Researcher: The target is an Mth938-like domain-containing protein from Paracoccaceae: MSLLTEANFGASLPIDGYGPGFFRVAGEVHYGNLWLMADQKGDWGGLDDFAALEALSGQIDLLFVGTGPQLAHLPKPLVDALEARGIMCEPMATPTAARSYNVLLSEGRRVGCALLAMPEKV

The starting minibinder has 63 residues: DFEDYKALEYLRKEGIEFEIIEDEDGDIFLSVLDNGEVEIFFLDLENEEQVESIVKDFVENNR

In silico complex, binder last:
Amino acid sequence: MSLLTEANFGASLPIDGYGPGFFRVAGEVHYGNLWLMADQKGDWGGLDDFAALEALSGQIDLLFVGTGPQLAHLPKPLVDALEARGIMCEPMATPTAARSYNVLLSEGRRVGCALLAMPEKV
Amino acid sequence: DFEDYKALEYLRKEGIEFEIIEDEDGDIFLSVLDNGEVEIFFLDLENEEQVESIVKDFVENNR
Repeated sequence: MSLLTEANFGASLPIDGYGPGFFRVAGEVHYGNLWLMADQKGDWGGLDDFAALEALSGQIDLLFVGTGPQLAHLPKPLVDALEARGIMCEPMATPTAARSYNVLLSEGRRVGCALLAMPEKV
Repeated sequence: DFEDYKALEYLRKEGIEFEIIEDEDGDIFLSVLDNGEVEIFFLDLENEEQVESIVKDFVENNR
């Protein structure tokens, strides 16, 4: 038994994996789009849902935004709203954003992610 | 190598189909097909114990 494995994430919520339309977070399946940071997670309404992400103000410095199977640019109003609250946005394809979140989370950084779910079928 | 990971033995024991995938950036994934559902797990070569814990929990509690 290794206490170091638990200490890498502690009570924080890593992303274990994903599939069509879902993520697995700390052993629990989450269907649909997801926001996630440290020890909290919830449903995300996608790129038009500012409020869920604005609520993270003061808790994270960097938000990885997973834009689905391919990198896409973020709506400028969303970026402006989050930057005004001290949150820098990094758009990435969803799998890349999830992995990047896990890496920085394991390093103790104040990081979150907001992920569009991968498509249900090919 | 990856075939020696304890996590893979849990999958083999349960007869679960899986594949190790490396993308163009050198990142490693575990693709699991169970009951017609595909799930991709992030493999971290530097944290084999975390990978084993995730897969064991999947096999035992969340199939």

Where do they meet?

Modeller: The binder's third strand forms backbone hydrogen bonds with target D16 and Y18, flanked by target F22 and R24 on a strand and R99 on a helix. All structures and binding effects here are computed, not measured.

Researcher: Binder D27, on the second strand, forms a salt bridge with target R99. Would D27I improve the design?

Modeller: No, it is a large predicted setback, with no reliable pose. The lost charge, the branched replacement or both may be responsible.

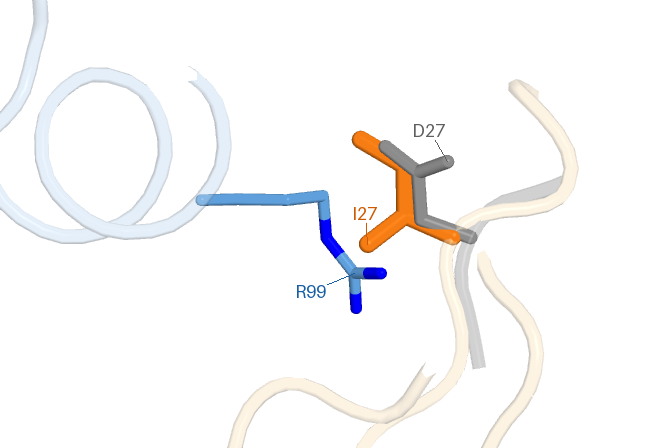
D27I overlaid on the parent pose near target R99, with the old side chain gray, the new orange and target residues blue. Dashes in these pictures mark polar contacts in a single prediction; the text counts only contacts that most of the models share.

Researcher: On the binder's second helix, Q50 touches target F9, I54 touches target D16, and E49 has no steady partner. Does E49N with Q50Y and I54A bind more strongly?

Modeller: No, predicted binding is far weaker, and no convincing complex forms. Disturbed helix packing is plausible, but no single swap can be blamed.

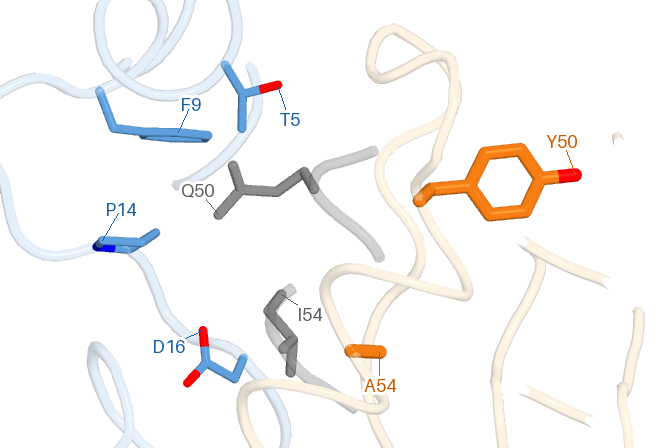
Q50Y and I54A overlaid on the parent pose near target F9, P14 and D16.

Researcher: Take I54V alone, at that contact with target D16. Which binds more tightly, candidate or parent sequence?

Modeller: The candidate, by a wide predicted margin, so it becomes the parent sequence. V54 touches target D16 and R24. Binder D57 gains a salt bridge to R24, Q50 a hydrogen bond to D16, and V38 contact with target P20, though some other contacts go. Valine is one carbon smaller, which may let the helix settle better.

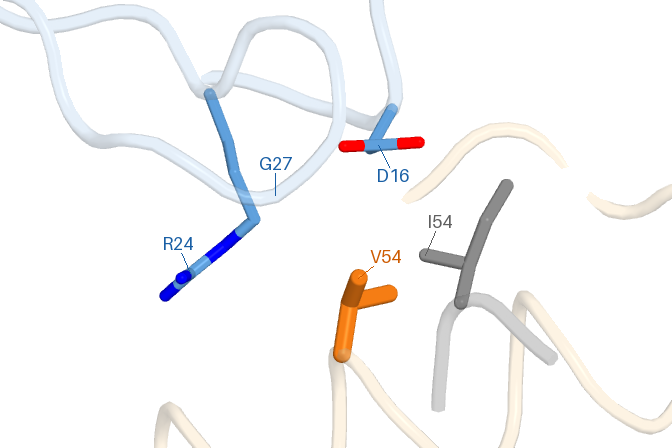
I54V with target D16, R24 and G27.

Researcher: Binder loop residue N47 has no steady target contact. How would N47S change the interaction?

Modeller: It is predicted to weaken it. Serine finds no partner either, and binder D44 and L45 gain contacts with target R99, so the contacts don't explain the loss.

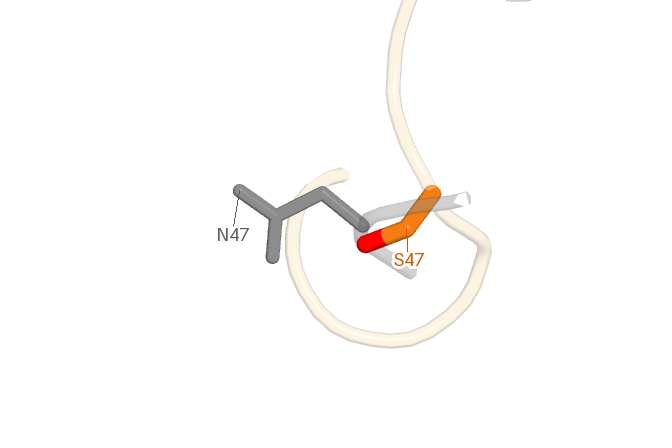
N47S, with no target residue close enough to draw.

Researcher: Binder F29, on the second strand, rests against target Y18. Would F29Y be an improvement?

Modeller: No, it is a lateral change in the predictions, so F29 stays. Tyrosine instead touches and hydrogen-bonds to target R99, perhaps an even trade.

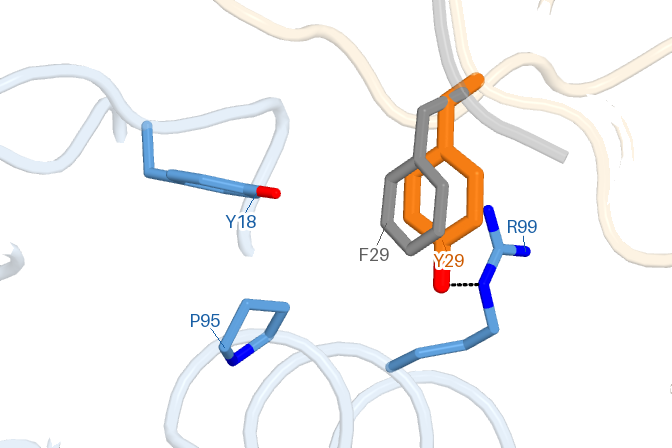
F29Y with target Y18, P95 and R99.

Researcher: Binder F29 and I40 touch target Y18, I40 also pairing with its backbone, while binder F41 grazes target D16, G17 and R24. Does F29W with I40G and F41V bind more strongly?

Modeller: No, it is predicted to bind far more weakly, without a dependable pose. Glycine may loosen the pairing strand, though its effect isn't isolated.

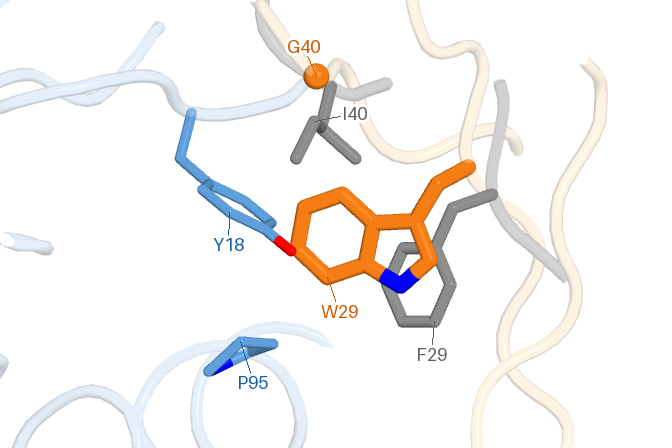
F29W and I40G overlaid on the parent pose near target Y18 and P95.

Researcher: N62, ending the binder's second helix, makes no lasting contact. Which binds more tightly, N62L or the parent sequence?

Modeller: The parent sequence, by far, in the predictions. Leucine reaches target R24, but binder Q50 and the F42 backbone lose their hydrogen bonds to target D16. The new contact may pull the binder out of alignment.

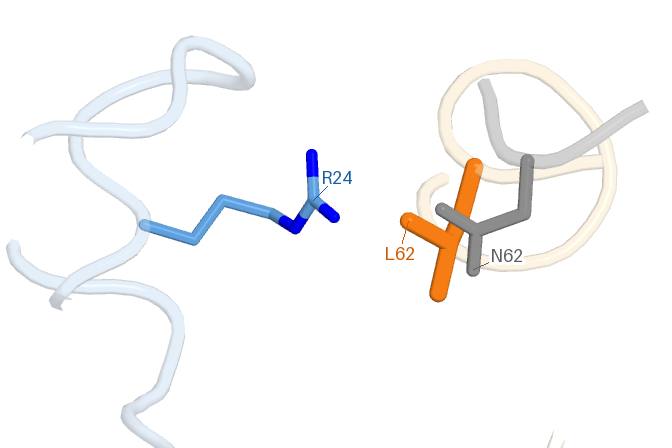
N62L near target R24, with the old binder overlaid on the new pose.

Researcher: Binder E39, on the third strand, lies against target F22 and forms a salt bridge with R24. What would E39Y do?

Modeller: It would sharply weaken predicted binding, leaving the placement uncertain. A bulky neutral ring probably cannot replace the carboxylate beside arginine.

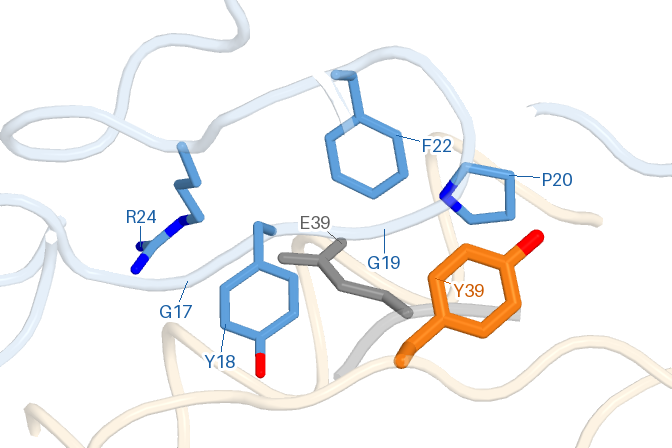
E39Y with target Y18, P20, F22 and R24.

Researcher: Binder D25 brushes target T96, V38 touches target P20, and V54 meets target D16 and R24. Would D25S with V38I and V54Q improve things?

Modeller: No, the modelled setback is large, with no clear pose. A longer, polar residue may fit poorly at 54, but the other swaps could contribute.

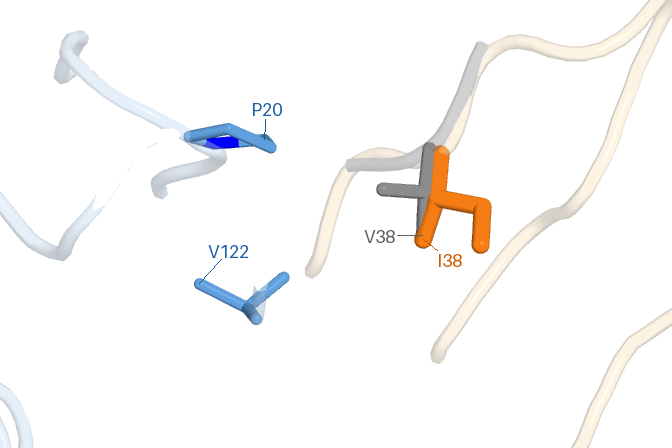
V38I overlaid on the parent pose near target P20 and V122.

Researcher: Binder D27 pairs with target R99, while I28 and E46 lack steady partners. Does D27A with I28Y and E46F bind more strongly?

Modeller: Yes, it is predicted to, and all three carry forward. The pose shifts: binder F46 meets target F9, P14 and D16, L45 reaches target N102 and V103, and D44 takes over the R99 salt bridge. A27 still touches R99, Y28 has no steady contact, and Q50 loses its bond to D16. The new ring plausibly covers a nonpolar patch, although credit belongs to the set.

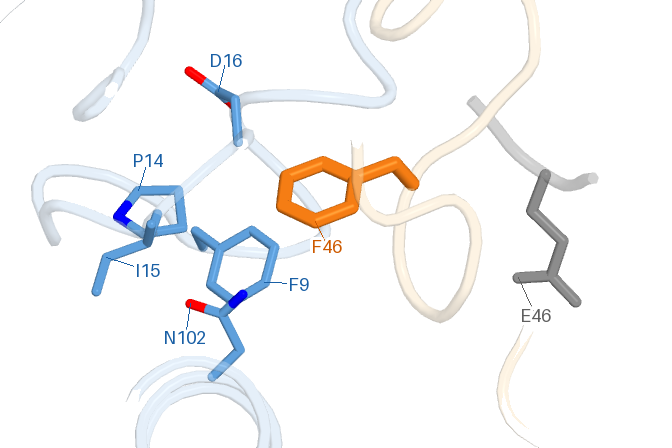
E46F near target F9, P14, I15 and D16, with the old binder overlaid on the new pose.

Researcher: Binder F29 now has no steady contact. Which binds more tightly, F29Y or this parent sequence?

Modeller: F29Y does in the predictions, and becomes the parent sequence. Tyrosine only grazes target R99, but binder L45 gains contact with R99, and F46 with target I15. The benefit may be indirect and depend on the shifted pose, since this swap is neutral in the earlier background.

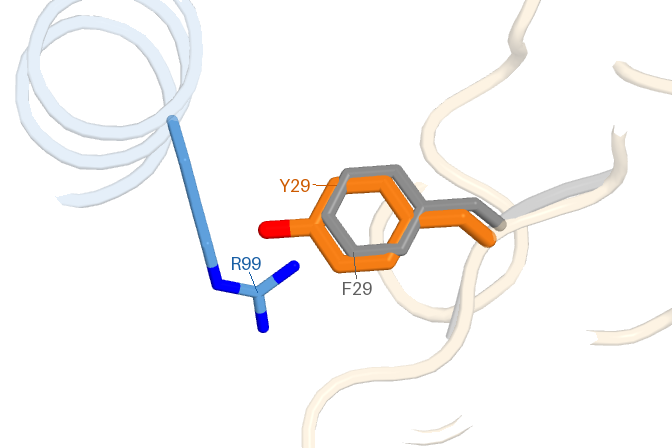
F29Y with target R99.

Researcher: Given that light contact with target R99, how would Y29N change the interaction?

Modeller: It is expected to weaken it greatly, and no trustworthy pose emerges. The contact hardly explains that; perhaps an aromatic ring here supports the binder's own fold.

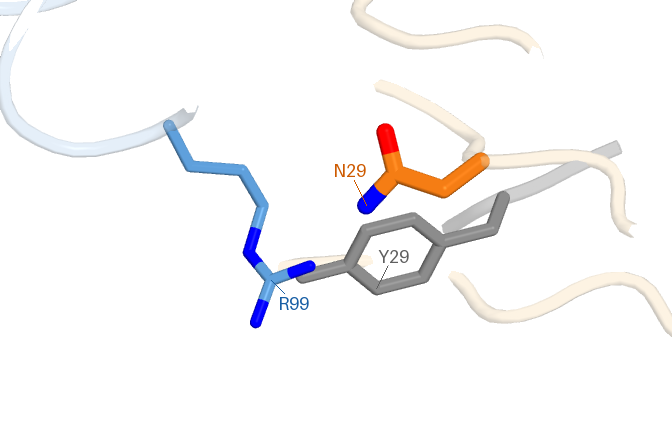
Y29N with target R99.

Researcher: Binder I40 lies against target Y18 and pairs with its backbone. Would I40K improve the design?

Modeller: No, it is a predicted setback. Lysine keeps both interactions, but binder F42, L45 and F46 lose some packing. Branched, nonpolar isoleucine probably steadies the strand better.

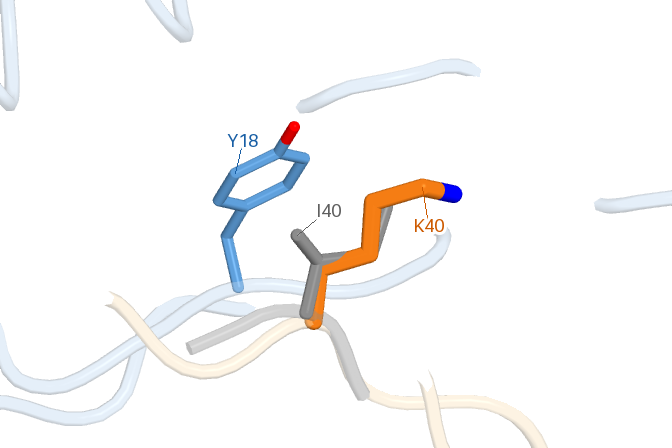
I40K with target Y18.

Researcher: Binder F42 contacts target I15 through Y18, plus A98 and R99. Does F42V bind more strongly?

Modeller: No, modelled binding is much weaker. The backbone bond to target D16 survives, but contact with I15 and G17 goes, the pose shifts, and binder D44 loses its salt bridge. Valine seems too small to fill the space between the target's strand and helix.

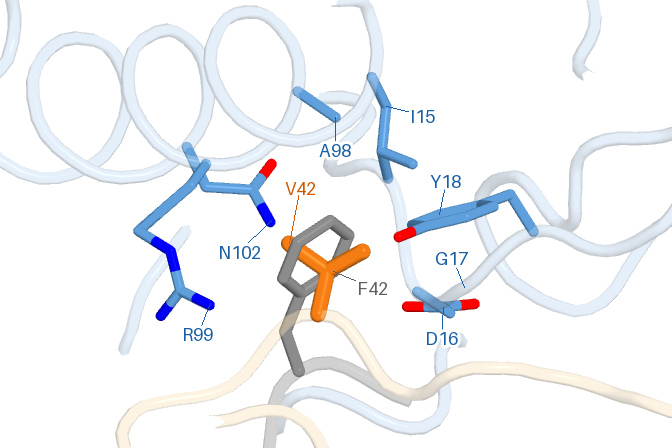
F42V with target I15 through Y18, A98 and R99.

Researcher: Binder E39 and D44 pair with target R24 and R99, and binder L45 touches target R99, N102 and V103. Which binds more tightly, E39F with D44Y and L45Y, or the parent sequence?

Modeller: The predictions strongly favor the parent sequence. The candidate has no settled pose, plausibly because both salt bridges go, though crowding by the rings could contribute.

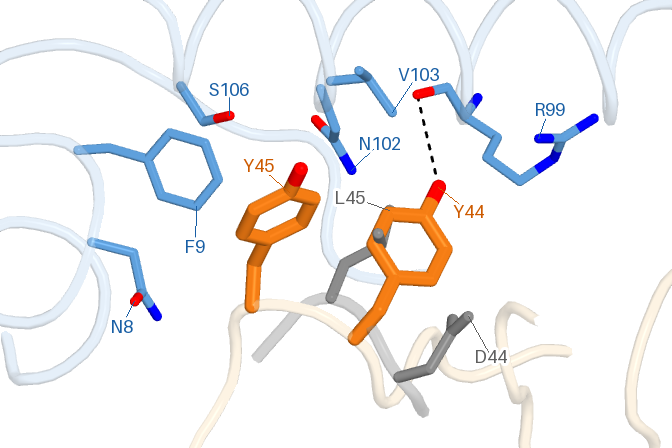
L45Y and D44Y with target F9, R99, N102 and V103.

Researcher: Binder A27 touches target R99, F41 skims target D16, G17 and R24, and V54 meets D16 and R24. What would A27P with F41A and V54I do?

Modeller: They would greatly weaken predicted binding, with no reliable placement. Restoring isoleucine reverses a favorable swap, proline may distort the strand, and alanine may remove internal packing; these effects can't be separated.

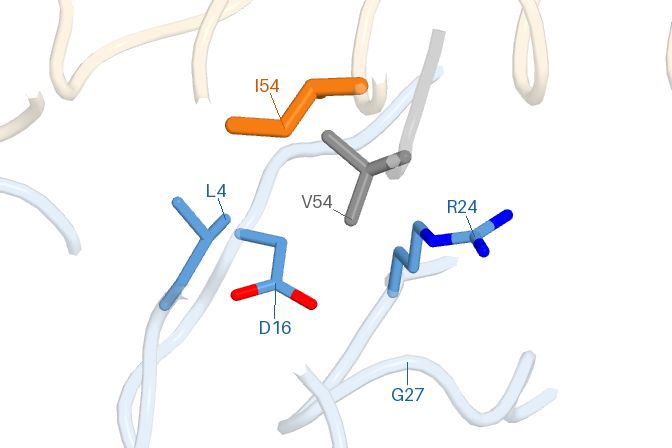
V54I with target L4, D16, R24 and G27.

Researcher: Which design comes out best overall?

Modeller: The one carrying D27A, I28Y, F29Y, E46F and I54V, predicted to bind far better than the start, with a confidently modelled interface: DFEDYKALEYLRKEGIEFEIIEDEDGAYYLSVLDNGEVEIFFLDLFNEEQVESVVKDFVENNR

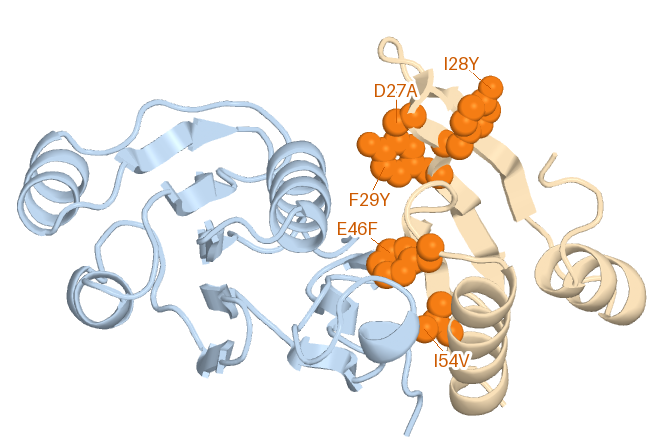
The final complex, target pale blue and binder pale orange, with side chains that differ from the start as orange spheres.

Researcher: What does this target want from a binder?

Modeller: The predictions favor a strand paired with target D16 and Y18, carrying isoleucine at binder position 40 and a large ring at 42. Acidic side chains meet the target's arginines: binder E39 and D57 at R24, and D44 at R99. Compact valine suits position 54, and tyrosine suits 29 in the final pose. Nonpolar binder L45 and F46 cover the surfaces around target V103 and F9, though neither is tested alone.

The predictions argue against an aromatic ring at binder position 39, small side chains at 29 or 42, lysine at 40, and isoleucine at 27 or 54. They also disfavor N47S and N62L, so a position without steady target contact is not necessarily free to change.